Student: What are the two molecules, and how does the starting design sit?

Tutor: The target is an ATP synthase F1 delta/epsilon subunit N-terminal domain-containing protein from the Microgenomates group. The binder is a nanobody, and both chains are numbered sequentially. All structures and binding effects here are computed estimates that experiments would have to confirm.

Student: For reference, the target sequence is: MISTLHVNIKAKDRIIYEGDVTAVTSFNDIGLFDILPLHENFISIVKNKVILHKNDAQREFKIEAGVLKVRDNKVNIYIGH

The starting nanobody is: QVQLQESGGGLVQAGGSLRLSCAASGTFSSLSIEGWYRQAPGKERELVASIDTTGYPLYADSVKGRFTISRDNAKNTVYLQMNSLKPEDTAVYYCAVLQVDEDDESKFYKYWGQGTQVTVSS

In silico complex, binder last:
Amino acid sequence: MISTLHVNIKAKDRIIYEGDVTAVTSFNDIGLFDILPLHENFISIVKNKVILHKNDAQREFKIEAGVLKVRDNKVNIYIGH
Amino acid sequence: QVQLQESGGGLVQAGGSLRLSCAASGTFSSLSIEGWYRQAPGKERELVASIDTTGYPLYADSVKGRFTISRDNAKNTVYLQMNSLKPEDTAVYYCAVLQVDEDDESKFYKYWGQGTQVTVSS
């Protein structure tokens, strides 16, 4: 049973976070959205913050803007500045 | 580098349907998100629907179940089928394309069409 997804949060020249989480939450122009394990392929802008969920725990990364890409149970998030 | 040509707007009675088209030309990156925004008088421009290069659609809550976004890759055209139109849908509708930079995946560029008026009478 797949209960996690692999997340990379990257800036231009460095890795900000890499690990397995139970869900990712962020914001685009529609509003708040969630990525759960086995999510369909998806590309979105992200703004405001990225929230990583590990079961009952959360970790937040404040961001200005970036691009989120979902494929093969992986989430790659590229943030600017 | 991207040119957008909108069509399909007009005047329609409440409950009616319209289909907007956005033909795109120019140089495209391999990753893009295409969509429709609208702006009513005195309101901020809001995202109505978008579709990315994987074909995944997003809809604003106010239009879910009534509007459908789709893409014809052969014609490089994005459509917005608008059914069950309400007077509240009256706005200028803008086609938009977001392209991810080929060298810096954190950067994107937004391109806008000229807008097409949709007016829904009661």

Tutor: The binder's CDR1 and CDR2 gather around target Ile43 and its strand, while CDR3 reaches target Ile45, Val67 and Tyr78. Binder Tyr37 and Lys110 both engage target Asp29. Each mutant is compared with the baseline, the best design so far.

Student: Would you rate binder Glu105 to Trp as positive, negative or null for affinity?

Tutor: Negative, most likely. This CDR3 glutamate rests against target Tyr78, and with tryptophan no reliable pose emerges. The site may favor a charged side chain over a bulky ring.

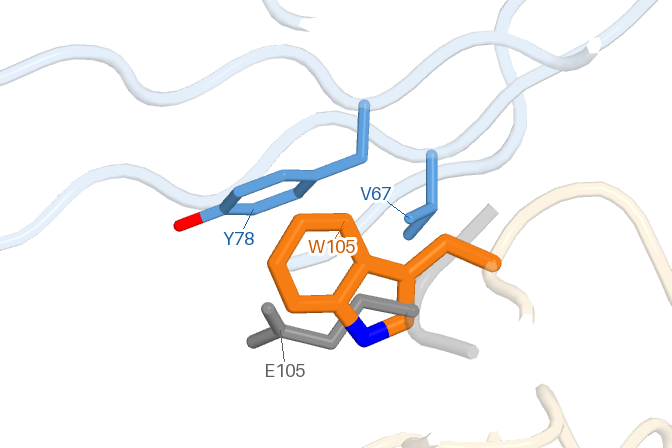
Glu105 to Trp near target Val67 and Tyr78, with the old side chain gray, the new one orange and target residues blue. Only one of the repeated predictions is pictured each time, with dashes for its possible hydrogen bonds; a bond that most other predictions lack is treated as absent in the text.

Student: How would binding shift with Leu58 to Arg, Phe108 to Asp and Lys110 to Glu?

Tutor: It would likely weaken sharply. Leu58 in CDR2 covers target Ile30 and Phe42, while in CDR3 Phe108 meets target Val67 and Lys110 pairs with Asp29. Charging two greasy contacts and reversing a salt bridge could each explain why the docking becomes uncertain.

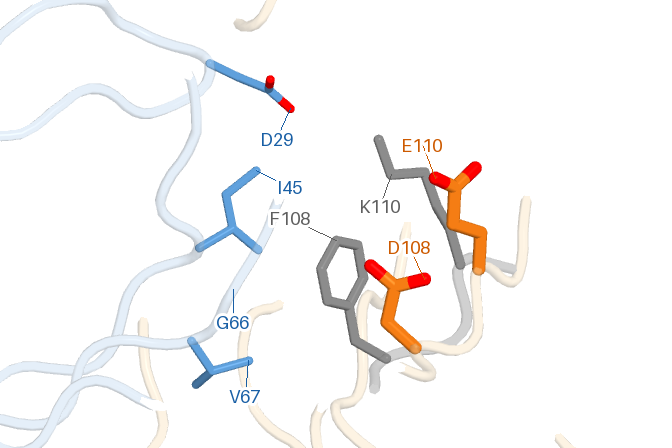
Phe108 to Asp and Lys110 to Glu, overlaid on the baseline pose near target Asp29 and Val67.

Student: Would Ile33 to Val, Tyr59 to Asn and Asp104 to Arg hurt how the binder sticks?

Tutor: Yes, they're predicted to hurt badly, leaving no convincing pose. Ile33 in CDR1 lies against target Ile43 and Ser44, whereas Tyr59 only grazes Ile30 and Asp104 grazes Lys12. Valine may underfill its space and arginine may repel that lysine, but the effects can't be separated.

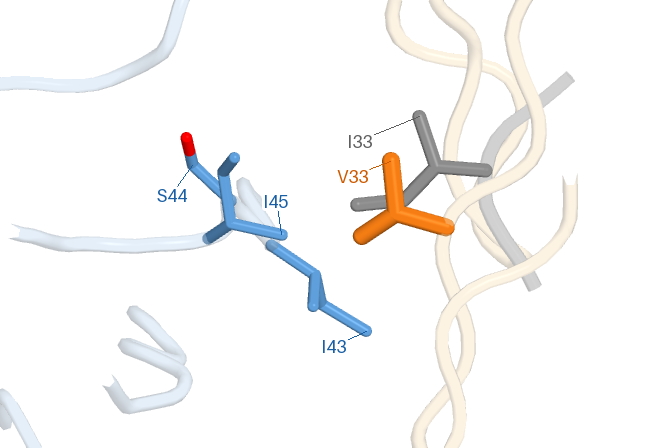
Ile33 to Val beside target Ile43, Ser44 and Ile45.

Student: Does Leu58 to Met disrupt the association?

Tutor: No, predicted association is essentially unaffected. Methionine keeps target Phe42 but lets go of Ile30, while binder Glu105 gains a salt bridge to target Lys69. Another flexible, nonpolar chain seems tolerable here, though the baseline keeps leucine.

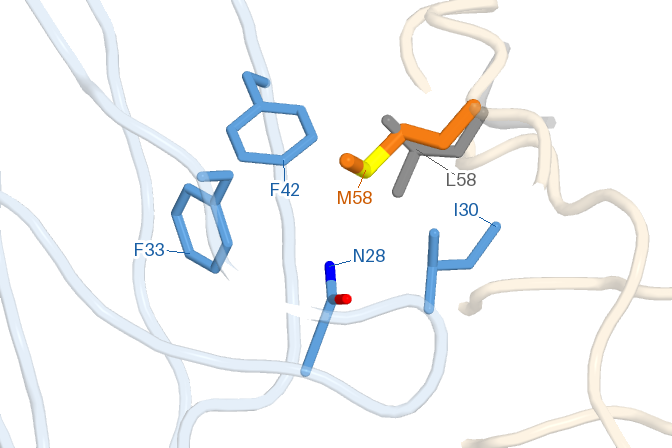
Leu58 to Met near target Ile30 and Phe42.

Student: How do you rate Lys110 to Asp for affinity?

Tutor: Strongly negative, most likely. The salt bridge to target Asp29 is no longer possible, and the model can't place the binder reliably. Setting one acid opposite another probably turns attraction into repulsion.

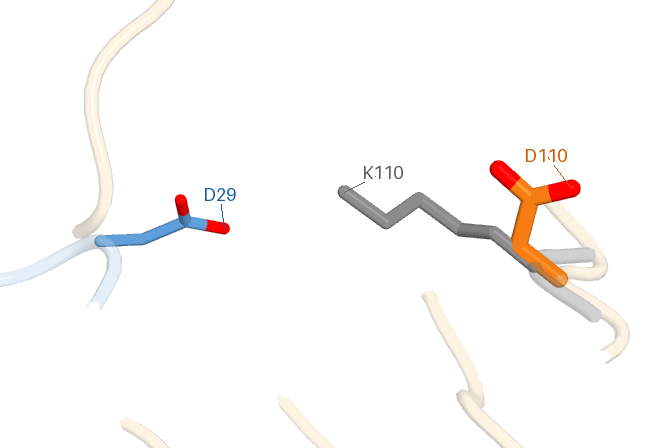
Lys110 to Asp, overlaid on the baseline pose beside target Asp29.

Student: How would binding shift if the binder took on Ser106 to Phe?

Tutor: It would likely weaken. This CDR3 serine just brushes target Tyr78, Ile79 and Gly80, and the mutant has no dependable pose. A light contact needn't mean spare room, and the ring may be too large.

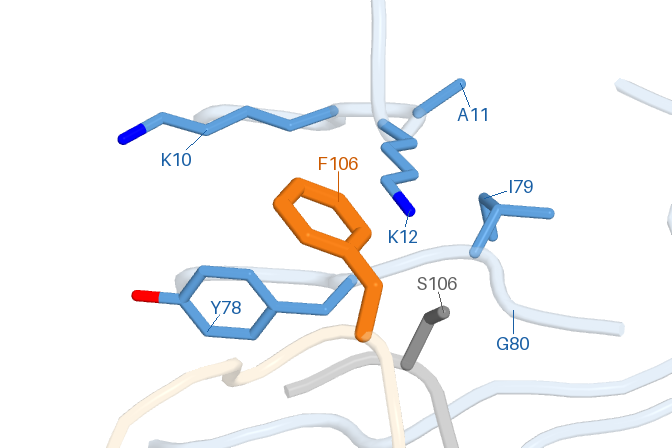
Ser106 to Phe near target Lys12, Tyr78, Ile79 and Gly80.

Student: Would Tyr56 to Phe, Ser106 to Lys and Phe108 to Ile hurt?

Tutor: Yes, the predicted loss is large, and the docking is unresolved. Tyr56 in CDR2 lies across target His39, Glu40 and Phe42, and here loses its hydroxyl. Lysine might crowd the site by target Tyr78, and isoleucine offers Val67 less surface, but no single culprit stands out.

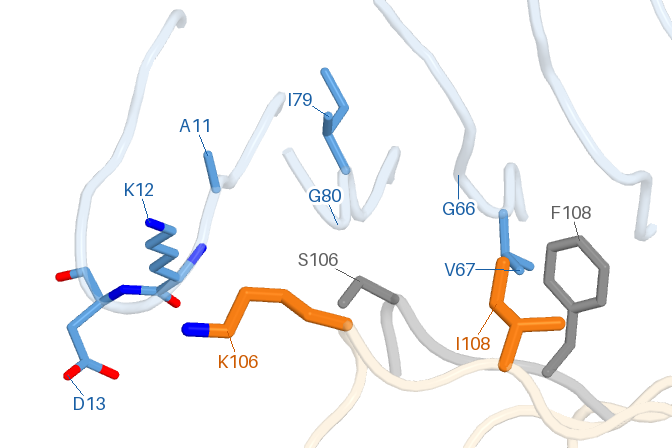
Ser106 to Lys and Phe108 to Ile near target Lys12, Val67 and Ile79.

Student: Does Leu58 to His disrupt the association?

Tutor: Yes, it's predicted to, with no clear pose remaining. Target Ile30 and Phe42 form a hydrophobic patch, which presumably suits leucine or methionine better than a rigid, polar ring.

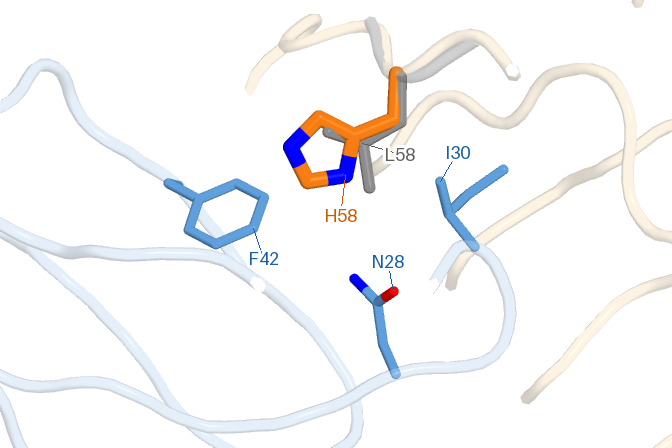
Leu58 to His near target Ile30 and Phe42.

Student: Positive, negative or null for Asp52 to Ser, Thr53 to Ser and Leu58 to Ile?

Tutor: Most likely very negative. In CDR2, Asp52 hydrogen-bonds to the backbone of target Ile43, which Thr53 only skims. A shorter serine may miss that bond, and isoleucine branches differently against target Ile30 and Phe42. With no trustworthy pose, both remain guesses.

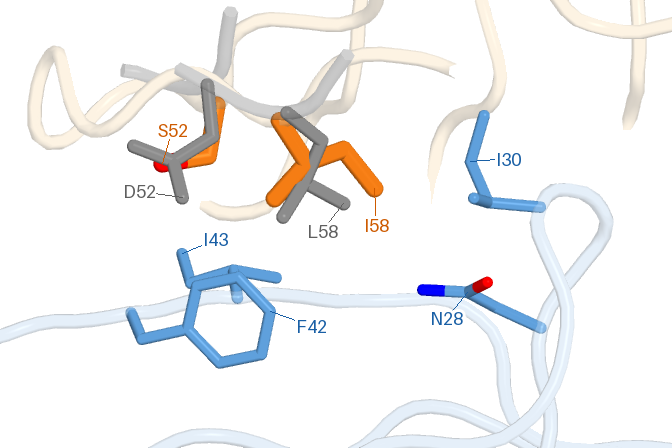
Leu58 to Ile and Asp52 to Ser near target Ile30, Phe42 and Ile43.

Student: How would binding shift with Ile33 to Tyr, Tyr56 to Lys and Ser106 to Lys?

Tutor: It would probably fall a long way, and the binder finds no settled position. Tyrosine may overfill the space against target Ile43 and Ser44. The lysines replace a ring lying on target Phe42 and a small residue beside Tyr78, so any of these could contribute.

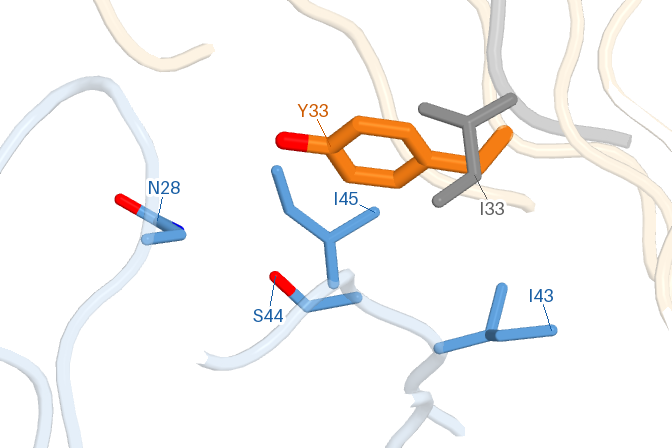
Ile33 to Tyr beside target Ile43, Ser44 and Ile45.

Student: Would Val100 to Ser hurt how the binder sticks?

Tutor: Yes, it's predicted to hurt considerably. This CDR3 valine nestles against target Val67, and with serine the pose becomes unreliable. A small hydroxyl side chain is probably a poor cover for that nonpolar surface.

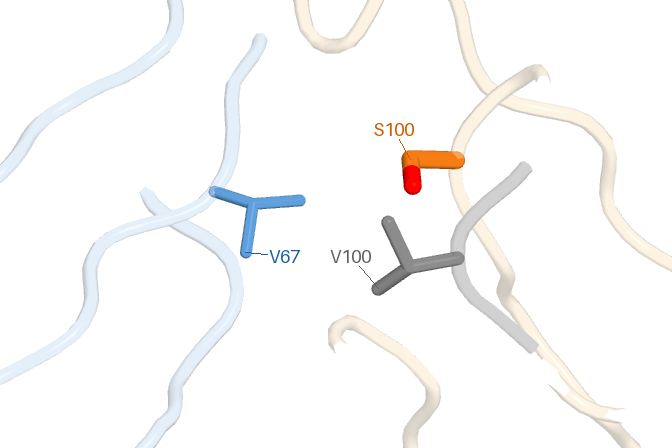
Val100 to Ser beside target Val67.

Student: Does Leu31 to Ser disrupt the association?

Tutor: No, it's predicted to promote it. This CDR1 position trades packing against target Ile43 for a hydrogen bond to Lys69. Binder Glu105 also gains a salt bridge to Lys69 and a hydrogen bond to target Tyr78. Serine seems to complete a polar cluster around the lysine, and it joins the baseline.

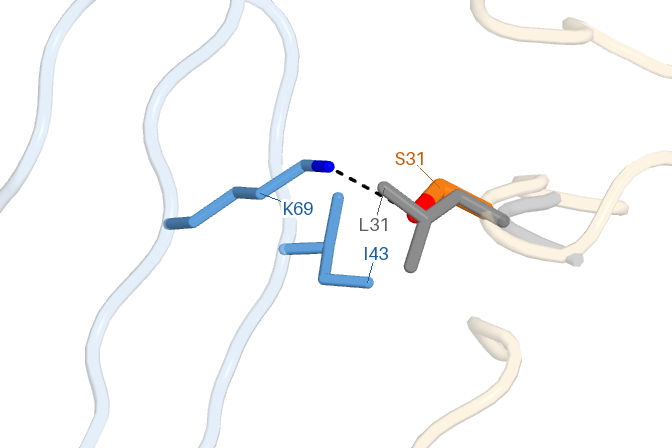
Leu31 to Ser near target Ile43 and Lys69.

Student: How do you rate Thr54 to Trp, Tyr56 to Phe and Lys110 to Asn?

Tutor: Negative, most likely. Tryptophan in CDR2 adds contact with target Phe42 and Arg71 but loses threonine's hydrogen bond to the Asn41 backbone. Phe56 drops target His39, and Asn110 gives up the Asp29 salt bridge. CDR3 contacts also shift, with Ser106 leaving target Tyr78 and Ile79. The added surface apparently can't repay these losses.

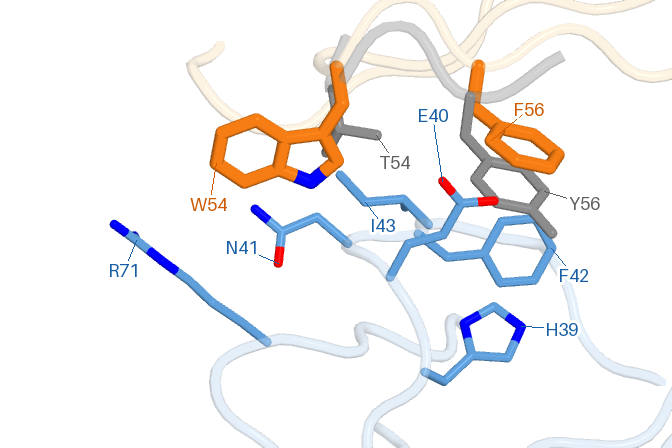
Thr54 to Trp and Tyr56 to Phe near target His39, Asn41, Phe42 and Arg71.

Student: How would binding shift with Tyr59 to Phe, Ser106 to Thr and Lys107 to Asn?

Tutor: It would probably strengthen. Thr106 keeps target Tyr78 and Ile79 and adds Ala11 and Lys12. Phe59 still only grazes target Ile30, and position 107 has no lasting contact either way. Binder Phe108 swaps target Ile45 for Gly80, and Glu105 loses its hydrogen bond to Tyr78. Threonine's extra methyl is a plausible but unproven explanation, and all three mutations enter the baseline.

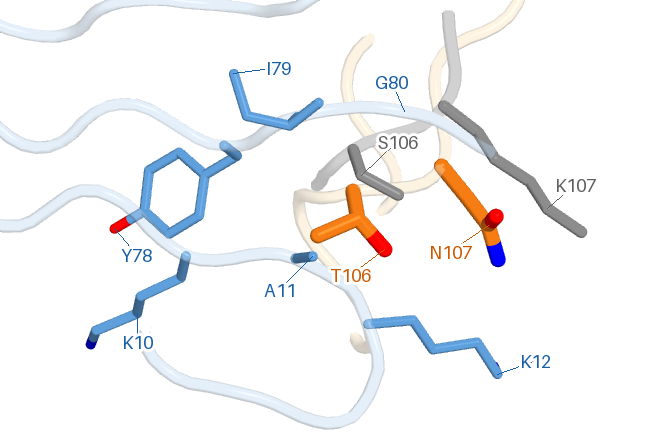
Ser106 to Thr and Lys107 to Asn near target Ala11, Lys12, Tyr78 and Ile79.

Student: Would Tyr56 to Gln, Leu58 to Met and Val100 to Ile hurt?

Tutor: Yes, severely, by prediction, and no credible pose remains. Methionine was tolerated alone on the earlier baseline. That points toward the lost ring over target His39 and Phe42, or the added bulk against Val67.

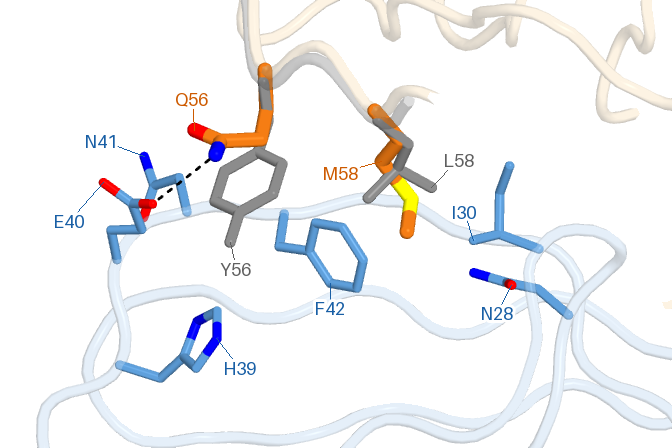
Tyr56 to Gln and Leu58 to Met near target Ile30, His39, Glu40 and Phe42.

Student: Does Tyr56 to Gln alone disrupt the association?

Tutor: Yes, it's predicted to disrupt it greatly. Glutamine retains target Glu40 but loses His39 and Phe42. Binder Thr54 also loses its bond to the Asn41 backbone, and Thr106 slips off target Lys12. The broad tyrosine ring seems to steady the interface beyond its own contacts.

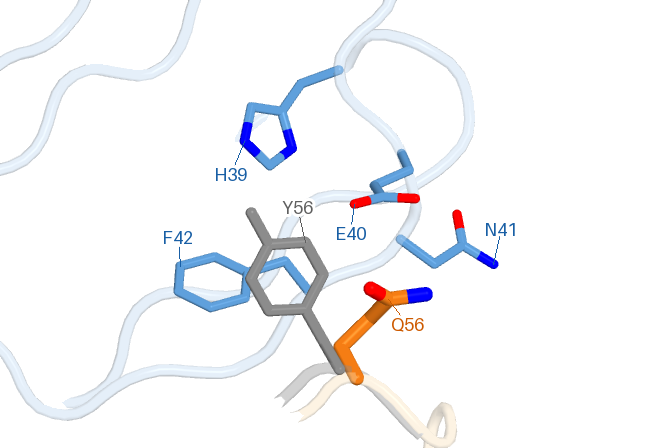
Tyr56 to Gln near target His39, Glu40, Asn41 and Phe42.

Student: What's your rating for Leu58 to Tyr, Leu98 to Asn and Glu105 to Gln?

Tutor: Heavily negative, most likely, with the docking left uncertain. Leu98 in CDR3 covers target Ile45, a poor partner for polar asparagine. Glutamine lacks the charge for the Lys69 salt bridge, and tyrosine may crowd target Ile30 and Phe42. Their individual shares are unknown.

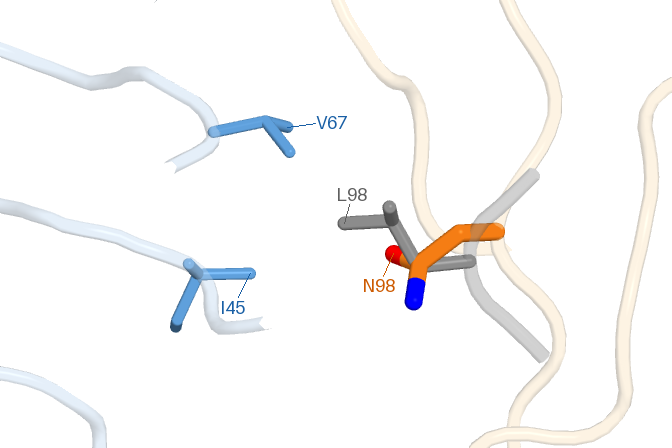
Leu98 to Asn, overlaid on the baseline pose near target Ile45 and Val67.

Student: How would binding shift with Ser31 to Asp, Leu58 to Phe and Thr106 to Ile?

Tutor: It would likely weaken a great deal. Aspartate could in principle replace serine's bond to target Lys69, but there is no reliable pose to show it. The larger residues might fit poorly, at 58 against target Phe42 and at 106 against Tyr78 and Ile79.

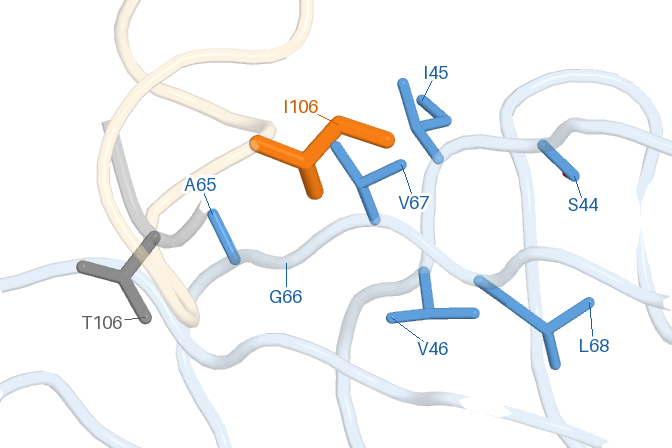
Thr106 to Ile, overlaid on the baseline pose, with target Ile45, Ala65, Gly66 and Val67 drawn.

Student: Would Phe108 to Pro hurt how the binder sticks?

Tutor: Yes, it's predicted to hurt a lot. The ring now spreads across target Ala65, Gly66, Val67 and Gly80, and proline yields no firm pose. It probably covers too little of that surface, and may also distort CDR3.

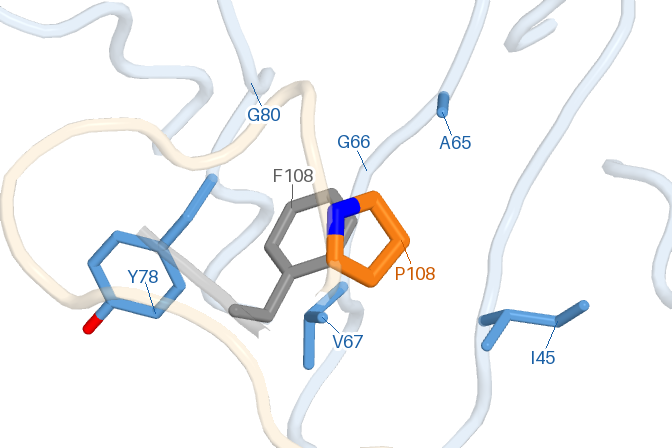
Phe108 to Pro, overlaid on the baseline pose near target Ala65, Gly66, Val67 and Gly80.

Student: Which design comes out best overall?

Tutor: The one carrying Leu31 to Ser, Tyr59 to Phe, Ser106 to Thr and Lys107 to Asn. It is predicted to be far better than the start, with moderate confidence in its interface.

Its sequence is: QVQLQESGGGLVQAGGSLRLSCAASGTFSSSSIEGWYRQAPGKERELVASIDTTGYPLFADSVKGRFTISRDNAKNTVYLQMNSLKPEDTAVYYCAVLQVDEDDETNFYKYWGQGTQVTVSS

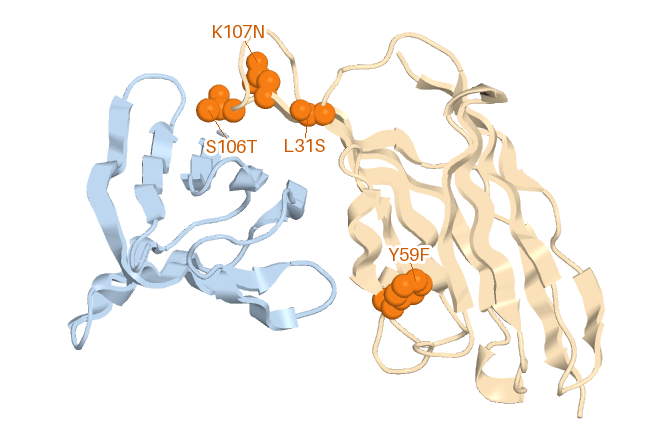
The final complex, with the target pale blue, the binder pale orange and side chains that differ from the start as orange spheres.

Student: So what does this target want from a binder?

Tutor: The predictions favor nonpolar cover for its hydrophobic strands: binder Val100 and Phe108 on target Val67, and leucine or methionine at 58 beside target Phe42, along with the ring of Tyr56. Binder Ile33 on target Ile43 and Leu98 on Ile45 fit that pattern, as do the backbone hydrogen bonds from Asp52 and Thr54 along the same strand, though these positions change only in combinations.

Around that core, they favor matched polar partners: binder Lys110 for target Asp29, Ser31 and Glu105 for Lys69, and Asp104 for Lys12. Position 106 seems to need something small, such as threonine. They argue against an acid at 110, large rings at 105 or 106, proline at 108, and swapping the side chains at 56, 58 or 100 for polar ones that leave the target's greasy surfaces poorly covered.